Side-chain replacements in an antibody Fv modelled against a bacterial MoaD/ThiS family protein

Target sequence: MSTDHVELMPVHVQLFGRYRDVAADEGVMLQMPRGATVADLVSELHERLPDQLPERPTIAINRRQAMDDQVLEASDEIALIPPVAGG

Starting Fv sequence: VH: EVQLVESGGGLVQPGGSLRLSCATSGFTSDANWMSWVRQAPGKGLVWIGEVNRAGTVINYTPSLKDQFTISRDNAKNTLYLQMNSLRAEDTAVYYCTRIDMYTEGGLFVLETYWGQGTLVTVSS VL: DIQMTQSPSSLSASVGDRVTITCRASQDISNYLNWYQQKPGKAPKLLIYYADNLQSGVPSRFSGSGSGTDFTFTISSLQPEDIATYYCQQSYKVPDTFGQGTKLEIK

Predicted structure:
């Protein structure tokens, strides 16, 4: 009786700096549809951590700049990094 | 105190193989990446590749991917570089490096560490 | 691959001088730019990450600036122990790439 359905993929987002303190947790676990992008992740993070993020938060995937249209993979190491203090 | 110690370098014939090791100790960071970088005598630095803590993400300089394999064994706190089909241009000091990311006092901190290097000489 | 071009390739300066080294990337790398010091016979040592952040224990006479494609490394008052080759390195996109180095000598 099953038809097409959206497969969900668990995505762990590591929290650093003040985000870790505010959440009182080293990370957040999100359920994301397969094929979801970084932009989709940012939207979900704003819902999960309301009023805690800037409009364009810094997302790193595997230590590299995450592009908005980049598709999330199950093996990705995803980090939400607060703004780094400039000099 | 933190340490990175490379070993396994030496003289090898062209076409030969060698496995380098990098032993780590004293690190407490939950999130880390390790890398190999080489430097031919009198030349600049060339990045070889990297691996995350879990060993699930591994990246290479594309021209070296068929020749080198990076792995790590967290139970032994050791990073490896398997080098195959070695040629004279592979003669270099090989360094292991580690990047730690953590939170201290509510601030994001990134620290990078390098070992002392191990010399590989490829010569007839 | 992203090419990193340092300028100058070498320079000589006196103790107390302000020294400036530049690094240009072949494409926008945001602030994913590191500066390393390598003294003769030693491993490189990270001085600055994310363009302008000093690693712990690095003296405040070292600084970095820039974003996008143009980056600057400065030693505000050169000391005798600063004799080294300095490298920039991008970590924006795989593979990491280094500049060719700037050899700094003291008169």
């Amino acid at each position: 009786m099953s038809t097409d359905h959206v497969e969900l993929m668990p995505v762990h987002v590591q929290l650093f700096g003040r985000y870790r303190d505010v959440a009182a947790d080293e990370g957040v676990m999100l359920q994301m549809p397969r094929g979801a992008t970084v932009a989709d992740l940012v939207s979900e993070l704003h819902e999960r951590l309301p009023d805690q993020l800037p409009e364009r938060p810094t997302i790193a995937i595997n230590r590299r700049q995450a592009m908005d249209d980049q598709v999330l993979e199950a093996s990705d190491e995803i980090a939400l990094i607060p703004p780094v203090a400039g000099g | 105190e933190v340490q990175l110690v490379e070993s396994g370098g030496g003289l090898v014939q062209p076409g030969g193989s060698l496995r380098l090791s990098c032993a780590t100790s004293g690190f407490t960071s939950d999130a880390n990446w390790m890398s190999w970088v080489r430097q031919a005598p009198g030349k600049g630095l060339v990045w070889i590749g990297e691996v995350n803590r879990a060993g699930t993400v591994i990246n290479y300089t594309p021209s070296l991917k068929d020749q080198f394999t990076i792995s790590r064994d967290n139970a032994k706190n050791t990073l490896y570089l398997q080098m195959n089909s070695l040629r004279a241009e592979d003669t270099a000091v090989y360094y292991c490096t580690r990047i730690d990311m953590y939170t201290e006092g509510g601030l994001f901190v990134l620290e990078t560490y390098w070992g002392q290097g191990t010399l590989v000489t490829v010569s007839s | 691959d992203i090419q990193m071009t340092q300028s100058p390739s070498s320079l000589s300066a006196s103790v107390g001088d302000r020294v400036t080294i530049t690094c240009r990337a072949s494409q926008d790398i945001s602030n994913y730019l590191n500066w390393y010091q390598q003294k003769p016979g030693k491993a490189p040592k990270l001085l600055i990450y994310y363009a302008d952040n000093l690693q712990s224990g690095v003296p405040s006479r070292f600084s970095g600036s820039g974003s996008g494609t143009d980056f600057t490394f400065t030693i505000s008052s050169l000391q005798p122990e600063d004799i080294a080759t300095y490298y920039c390195q991008q970590s924006y996109k795989v593979p990491d790439t280094f500049g060719q180095g700037t050899k700094l000598e003291i008169k």

The site on this MoaD/ThiS family protein consists mostly of loops. One holds Phe16 and Gly17, beside a helix bearing Arg18 and Arg20. Another runs through Asn62, Arg63, Arg64 and Gln65, and Glu77, Ile81 and Pro82 also face the antibody.

All structures and effects described here come from computer prediction, and none is measured. Antibody residues are marked HC (heavy chain) or LC (light chain) and numbered sequentially along each chain; unmarked residues belong to the target. Each variant is made from, and compared with, the best design so far, called the current lead. At first this is the starting Fv.

The first replacement is HC Phe108 to Thr, in CDR-H3, where the ring rests against Phe16, Ile81 and Pro82. Predicted binding is weaker. The Fv adopts a different pose, with the threonine hydrogen-bonded to Gln65. A small polar side chain probably cannot cover the hydrophobic patch.

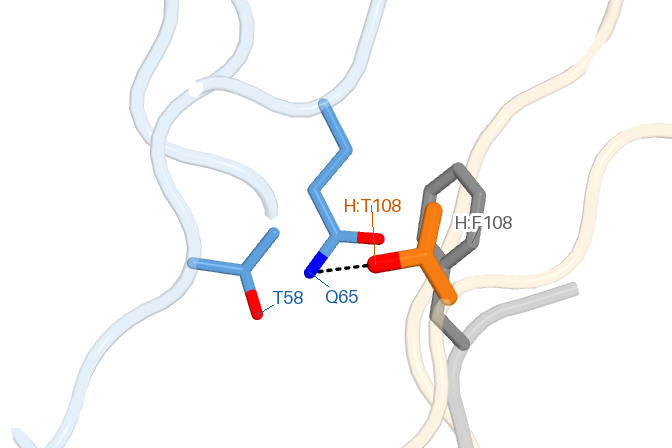
HC Phe108 to Thr near Thr58 and Gln65, with the old binder laid onto the new pose; in close-ups the old side chain is gray, the new one orange and target residues blue. Each close-up shows one of several predicted models, with close polar atoms joined by dashes; a bond that most other predictions lack is treated as absent in the text.

In CDR-L3, LC Asp96 forms a salt bridge with Arg64. Changing LC Asp96 to Glu leaves the modelled interaction about the same. The longer side chain pairs with both Arg63 and Arg64, suggesting that either acid suits this basic loop. The lead keeps aspartate.

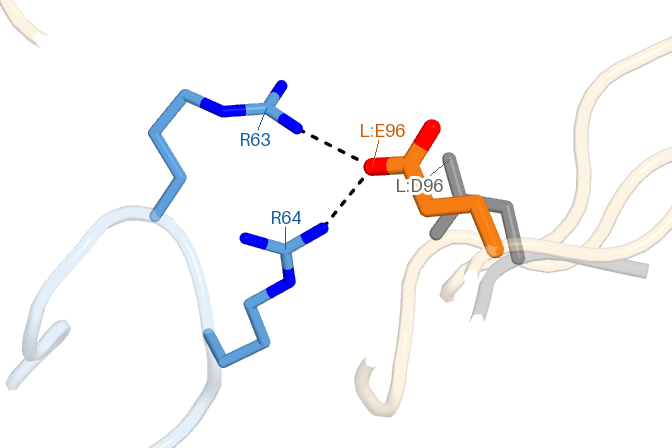
LC Asp96 to Glu, with Arg63 and Arg64.

LC Asn53 to Phe alters a CDR-L2 residue that only grazes Val84 and Ala85. The variant is about as likely to bind, by the model, and is not kept. Its pose differs, and the ring finds no lasting partner, so the added hydrophobic surface seems to go unused.

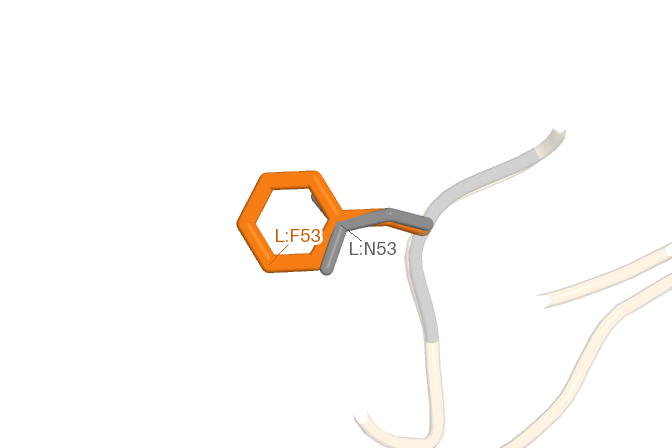
LC Asn53 to Phe, with the old binder laid onto the new pose and no target residue close enough to draw.

Next comes HC Asn52 to Lys, in CDR-H2, where the asparagine hydrogen-bonds to Glu77. Predicted binding is essentially unchanged, and the lead stands. In a shifted pose, lysine bonds to Asn62 and the Ser75 backbone, while HC Asn32 takes over Glu77. HC Val57 leaves Asn62 and HC Thr103 leaves Gly17, so gains and losses may cancel.

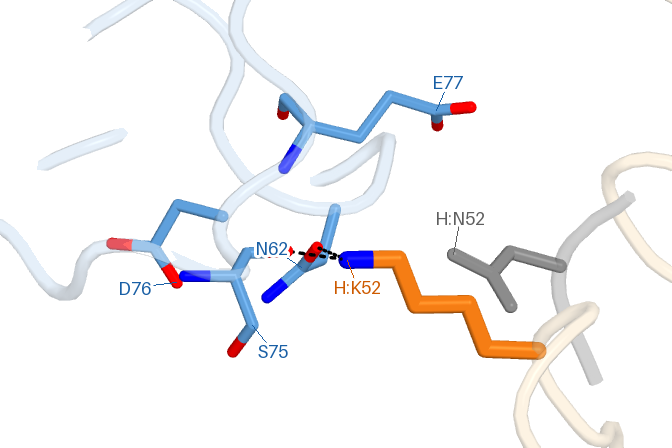
HC Asn52 to Lys, with Asn62, Ser75, Asp76 and Glu77.

HC Met101, in CDR-H3, lies against Phe16 and Arg63. On changing HC Met101 to Phe, the modelled interaction gets weaker. The ring meets Arg63 and Ile81 but misses Phe16, and HC Thr103 and HC Phe108 lose their packing against Gly17 and Pro82, respectively. A rigid ring probably fits this space less well than flexible methionine.

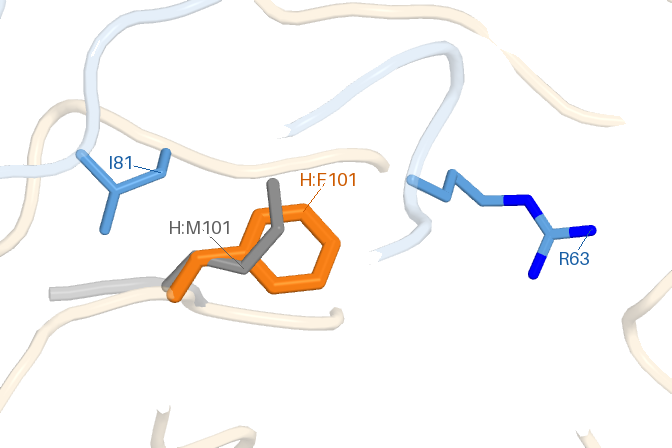
HC Met101 to Phe beside Arg63 and Ile81, with the old binder laid onto the new pose.

HC Ala31 to Val concerns a CDR-H1 residue in faint contact with Gln14 and Phe16. This variant is more likely to bind, by the model, and becomes the current lead. Valine sits snugly against both residues, its extra methyl groups apparently filling space that alanine leaves open.

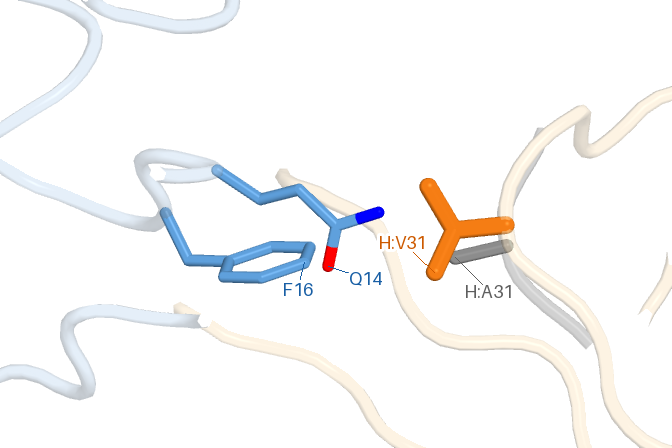
HC Ala31 to Val, with Gln14 and Phe16.

The backbone of HC Gly106, in CDR-H3, hydrogen-bonds to the backbone of Arg18. With HC Gly106 to Asp, predicted binding is weaker. Aspartate makes no persistent target contact, the pose shifts, and the bond from HC Thr103 to Gly17 disappears, as do light-chain contacts with Val84 and Gln65. The loop may need glycine's flexibility or small size to approach so closely.

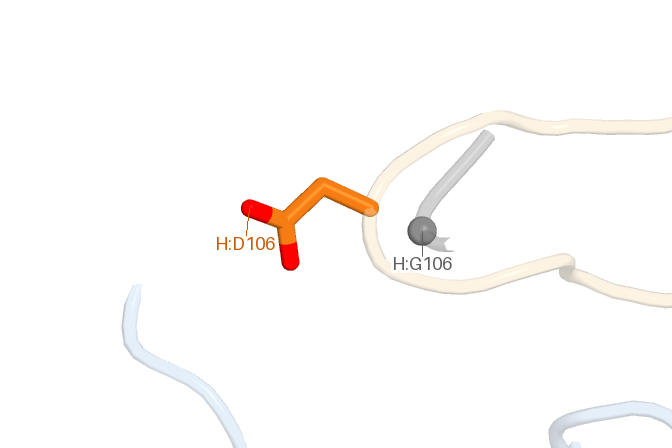
HC Gly106 to Asp, with the old binder laid onto the new pose and no target residue near enough to show.

LC Tyr32 to Arg replaces a CDR-L1 ring lying against Arg64 and Gln65. The modelled interaction gets much weaker. Arginine reaches Met67 and the Gln65 backbone, but the pose shifts, and heavy-chain contacts with Gln14, Asn62 and Glu77 are lost while others form. Losing the ring and placing a positive charge near Arg63 and Arg64 are both plausible causes.

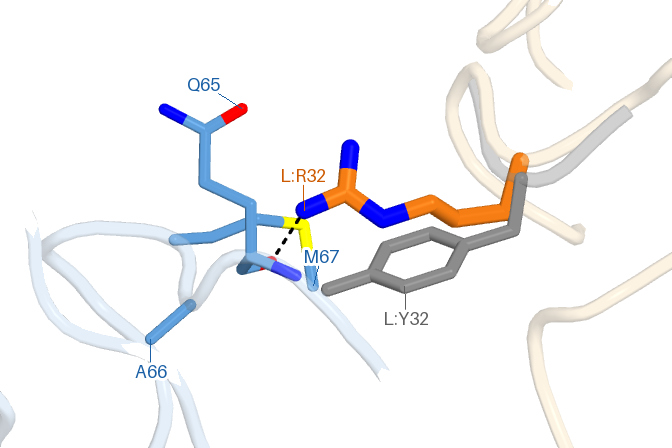
LC Tyr32 to Arg beside Gln65, Ala66 and Met67, with the old binder laid onto the new pose.

LC Tyr50, in CDR-L2, just brushes Ile81. After the replacement of LC Tyr50 to Phe, predicted binding stays about level, and the lead is unchanged. The ring now brushes Val84, and the missing hydroxyl appears to matter little.

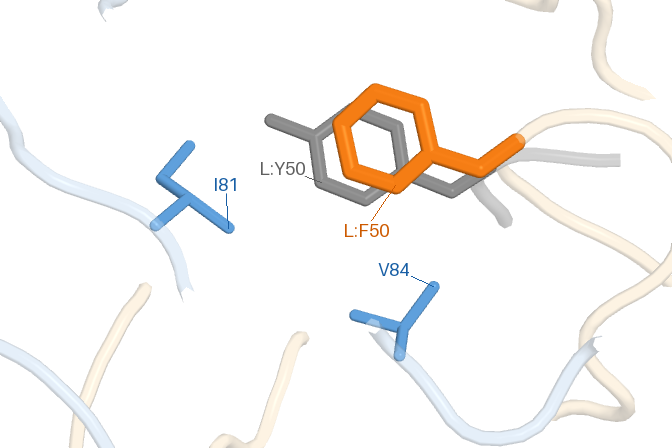
LC Tyr50 to Phe, with Ile81 and Val84.

LC Asp96 to Met puts a neutral, nonpolar side chain in place of the salt-bridge partner of Arg64. The variant is far less likely to bind, by the model. No reliable placement of the Fv emerges, so its contacts cannot be read. Since glutamate is tolerated here, the lost charge is the likely cause.

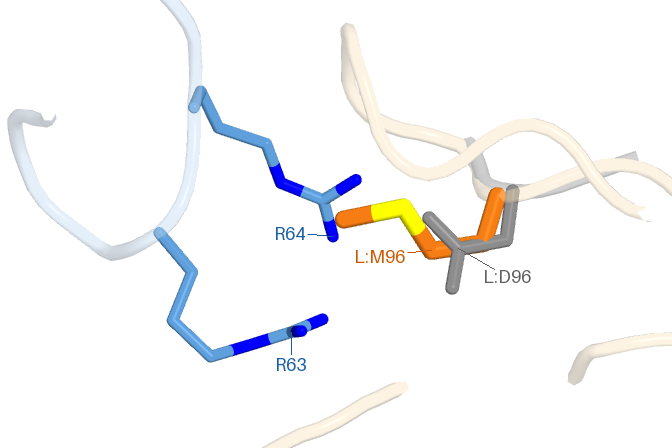
LC Asp96 to Met near Arg63 and Arg64, with the variant laid onto the earlier design's pose.

LC Tyr32 to Trp again changes the ring beside Arg64 and Gln65. Predicted binding is stronger, and this variant becomes the current lead, retaining HC Val31. The indole spreads across Ala60, Arg63, Arg64 and Gln65 and hydrogen-bonds to Gln65, while LC Tyr92 gains a backbone bond to Gln65. A broad, uncharged ring probably suits this loop because it covers long side chains without repelling the arginines.

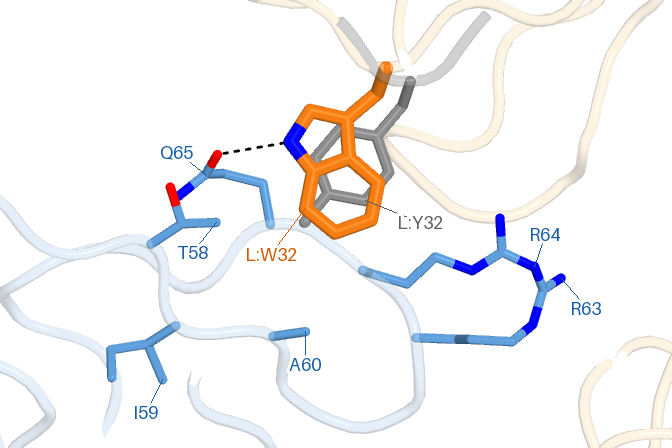
LC Tyr32 to Trp, with Thr58, Ile59, Ala60, Arg63, Arg64 and Gln65.

In this lead, LC Asp96 pairs with both Arg63 and Arg64. With LC Asp96 to Asn, the modelled interaction gets much weaker. Only a hydrogen bond to Arg64 remains at this position, and neighbouring LC Ser91 and LC Tyr92 lose their backbone bonds to Arg64 and Gln65. Asparagine has nearly the shape of aspartate, so the comparison points to charge as the requirement.

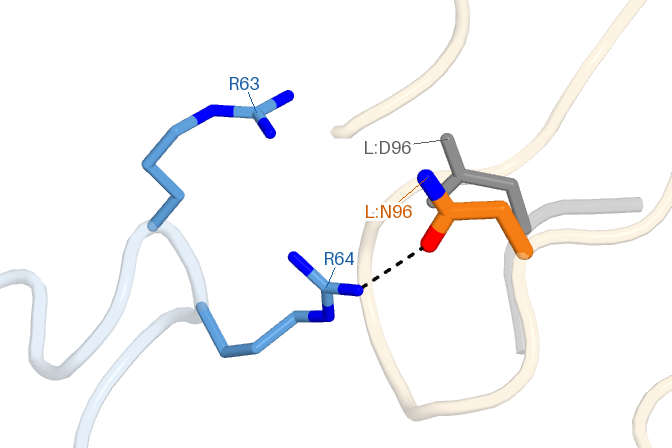
LC Asp96 to Asn, with Arg63 and Arg64.

HC Phe108 to Leu returns to the residue covering Phe16, Ile81 and Pro82. By the model, the variant is about as likely to bind, and the lead keeps phenylalanine. Leucine holds Phe16 and Pro82, though not Ile81. Read alongside threonine, this suggests that hydrophobic bulk matters more than aromaticity.

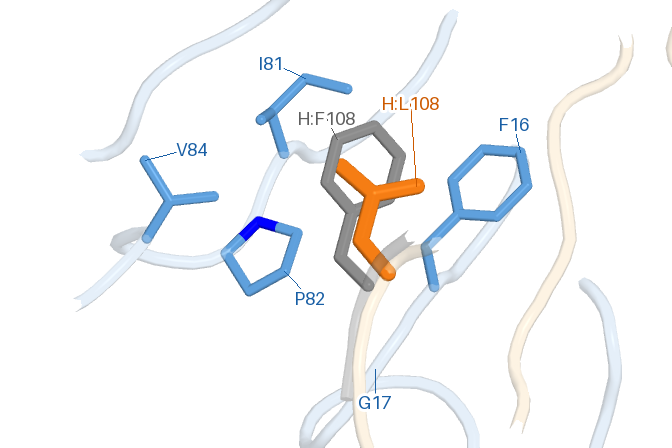
HC Phe108 to Leu, with Phe16, Gly17, Ile81, Pro82 and Val84.

LC Tyr92, in CDR-L3, lies against Gln65 and Met67 and shares a backbone hydrogen bond with Gln65. Changing LC Tyr92 to Phe makes no clear difference to predicted binding and is not carried forward. The Met67 contact goes, but both interactions with Gln65 persist, so the hydroxyl seems dispensable.

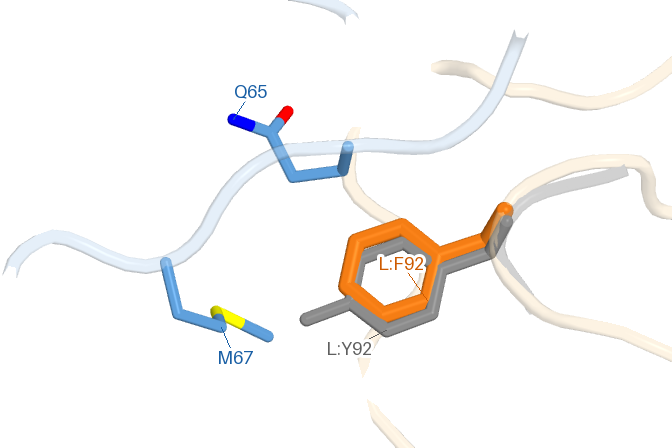
LC Tyr92 to Phe, with Gln65 and Met67.

HC Thr103 to Val alters a CDR-H3 residue that hydrogen-bonds to the Gly17 backbone and touches Gly17 and Arg20. Predicted binding is much weaker. Valine contacts Phe16 and Arg20, but the hydrogen bond is gone. Because the two side chains are similar in shape, the threonine hydroxyl is probably what counts.

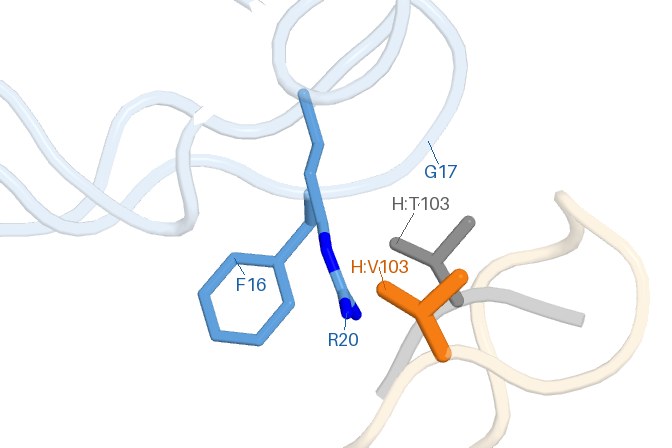
HC Thr103 to Val, with Phe16, Gly17 and Arg20.

HC Thr103 to Tyr places a larger side chain at the same contact with Gly17 and Arg20. This variant is much less likely to bind, by the model. Tyrosine touches Gly17, Arg20 and Asp21, but bonds to Asp21 instead of the Gly17 backbone, and HC Val31 loses Phe16. Apparently the hydroxyl must sit on a short side chain to meet its partner.

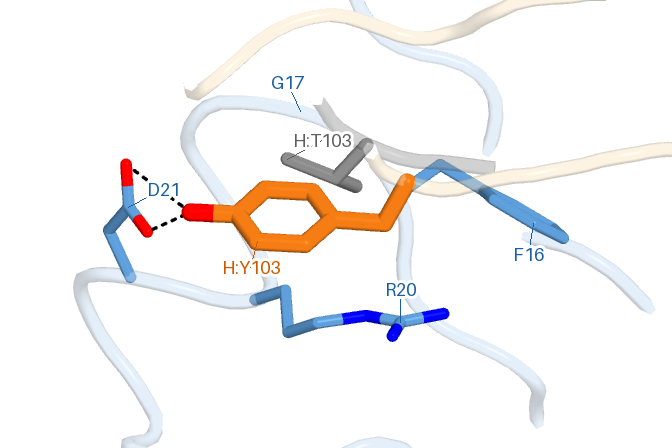
HC Thr103 to Tyr, with Phe16, Gly17, Arg20 and Asp21.

HC Trp33, in CDR-H1, spans Asn62, Arg63 and Glu77 and hydrogen-bonds to Glu77. With HC Trp33 to Asp, the modelled interaction gets weaker. Aspartate forms a salt bridge with Arg63 but gives up Asn62 and Glu77. The ion pair seems not to repay the lost surface, and nearby Glu77 may repel the new charge.

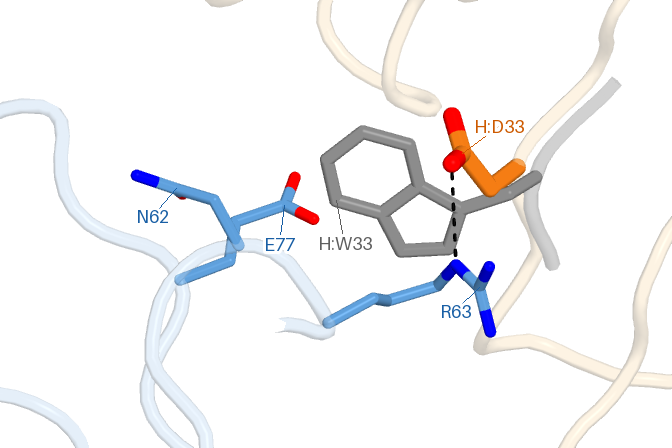
HC Trp33 to Asp, with Asn62, Arg63 and Glu77.

The best design overall carries HC Ala31 to Val and LC Tyr32 to Trp. Its predicted binding is much stronger than that of the starting Fv, although the modelled interface is only moderately certain.

Final Fv sequence: VH: EVQLVESGGGLVQPGGSLRLSCATSGFTSDVNWMSWVRQAPGKGLVWIGEVNRAGTVINYTPSLKDQFTISRDNAKNTLYLQMNSLRAEDTAVYYCTRIDMYTEGGLFVLETYWGQGTLVTVSS VL: DIQMTQSPSSLSASVGDRVTITCRASQDISNWLNWYQQKPGKAPKLLIYYADNLQSGVPSRFSGSGSGTDFTFTISSLQPEDIATYYCQQSYKVPDTFGQGTKLEIK

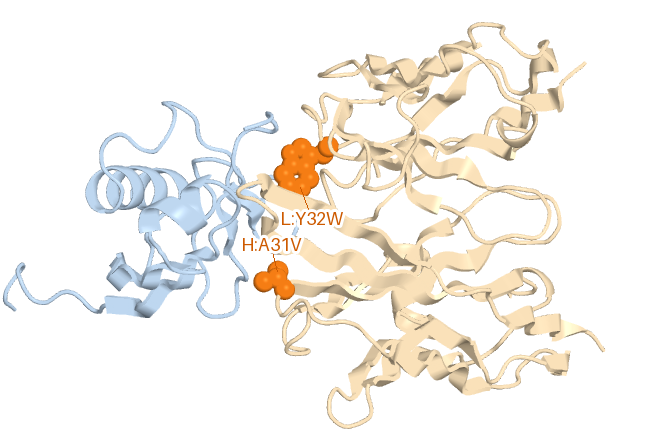
The final complex, with the target pale blue, the binder pale orange and side chains that differ from the start as orange spheres.

Around Arg63 and Arg64, the predictions favor negative charge together with broad aromatic rings. LC position 96 needs an acid, either aspartate or glutamate, and HC Glu50, never varied, pairs with the same arginines. Tryptophan is preferred at LC position 32, against Ala60 and Arg63 to Gln65, and at HC position 33, against Asn62, Arg63 and Glu77.

Around Phe16, the predictions favor well-fitted hydrophobic side chains: valine at HC position 31, methionine at HC position 101, and phenylalanine or leucine at HC position 108. The nearby backbone is best met by threonine at HC position 103, bonded to Gly17, with glycine kept at HC position 106. HC position 52 and LC positions 50, 53 and 92 tolerate the replacements tried without clear gain. The changes to avoid, by the model, are neutralizing LC Asp96, trading either tryptophan position's ring for a charge, putting a small polar residue on the hydrophobic patch, and disturbing the close fit of CDR-H3 against Phe16, Gly17 and Arg18.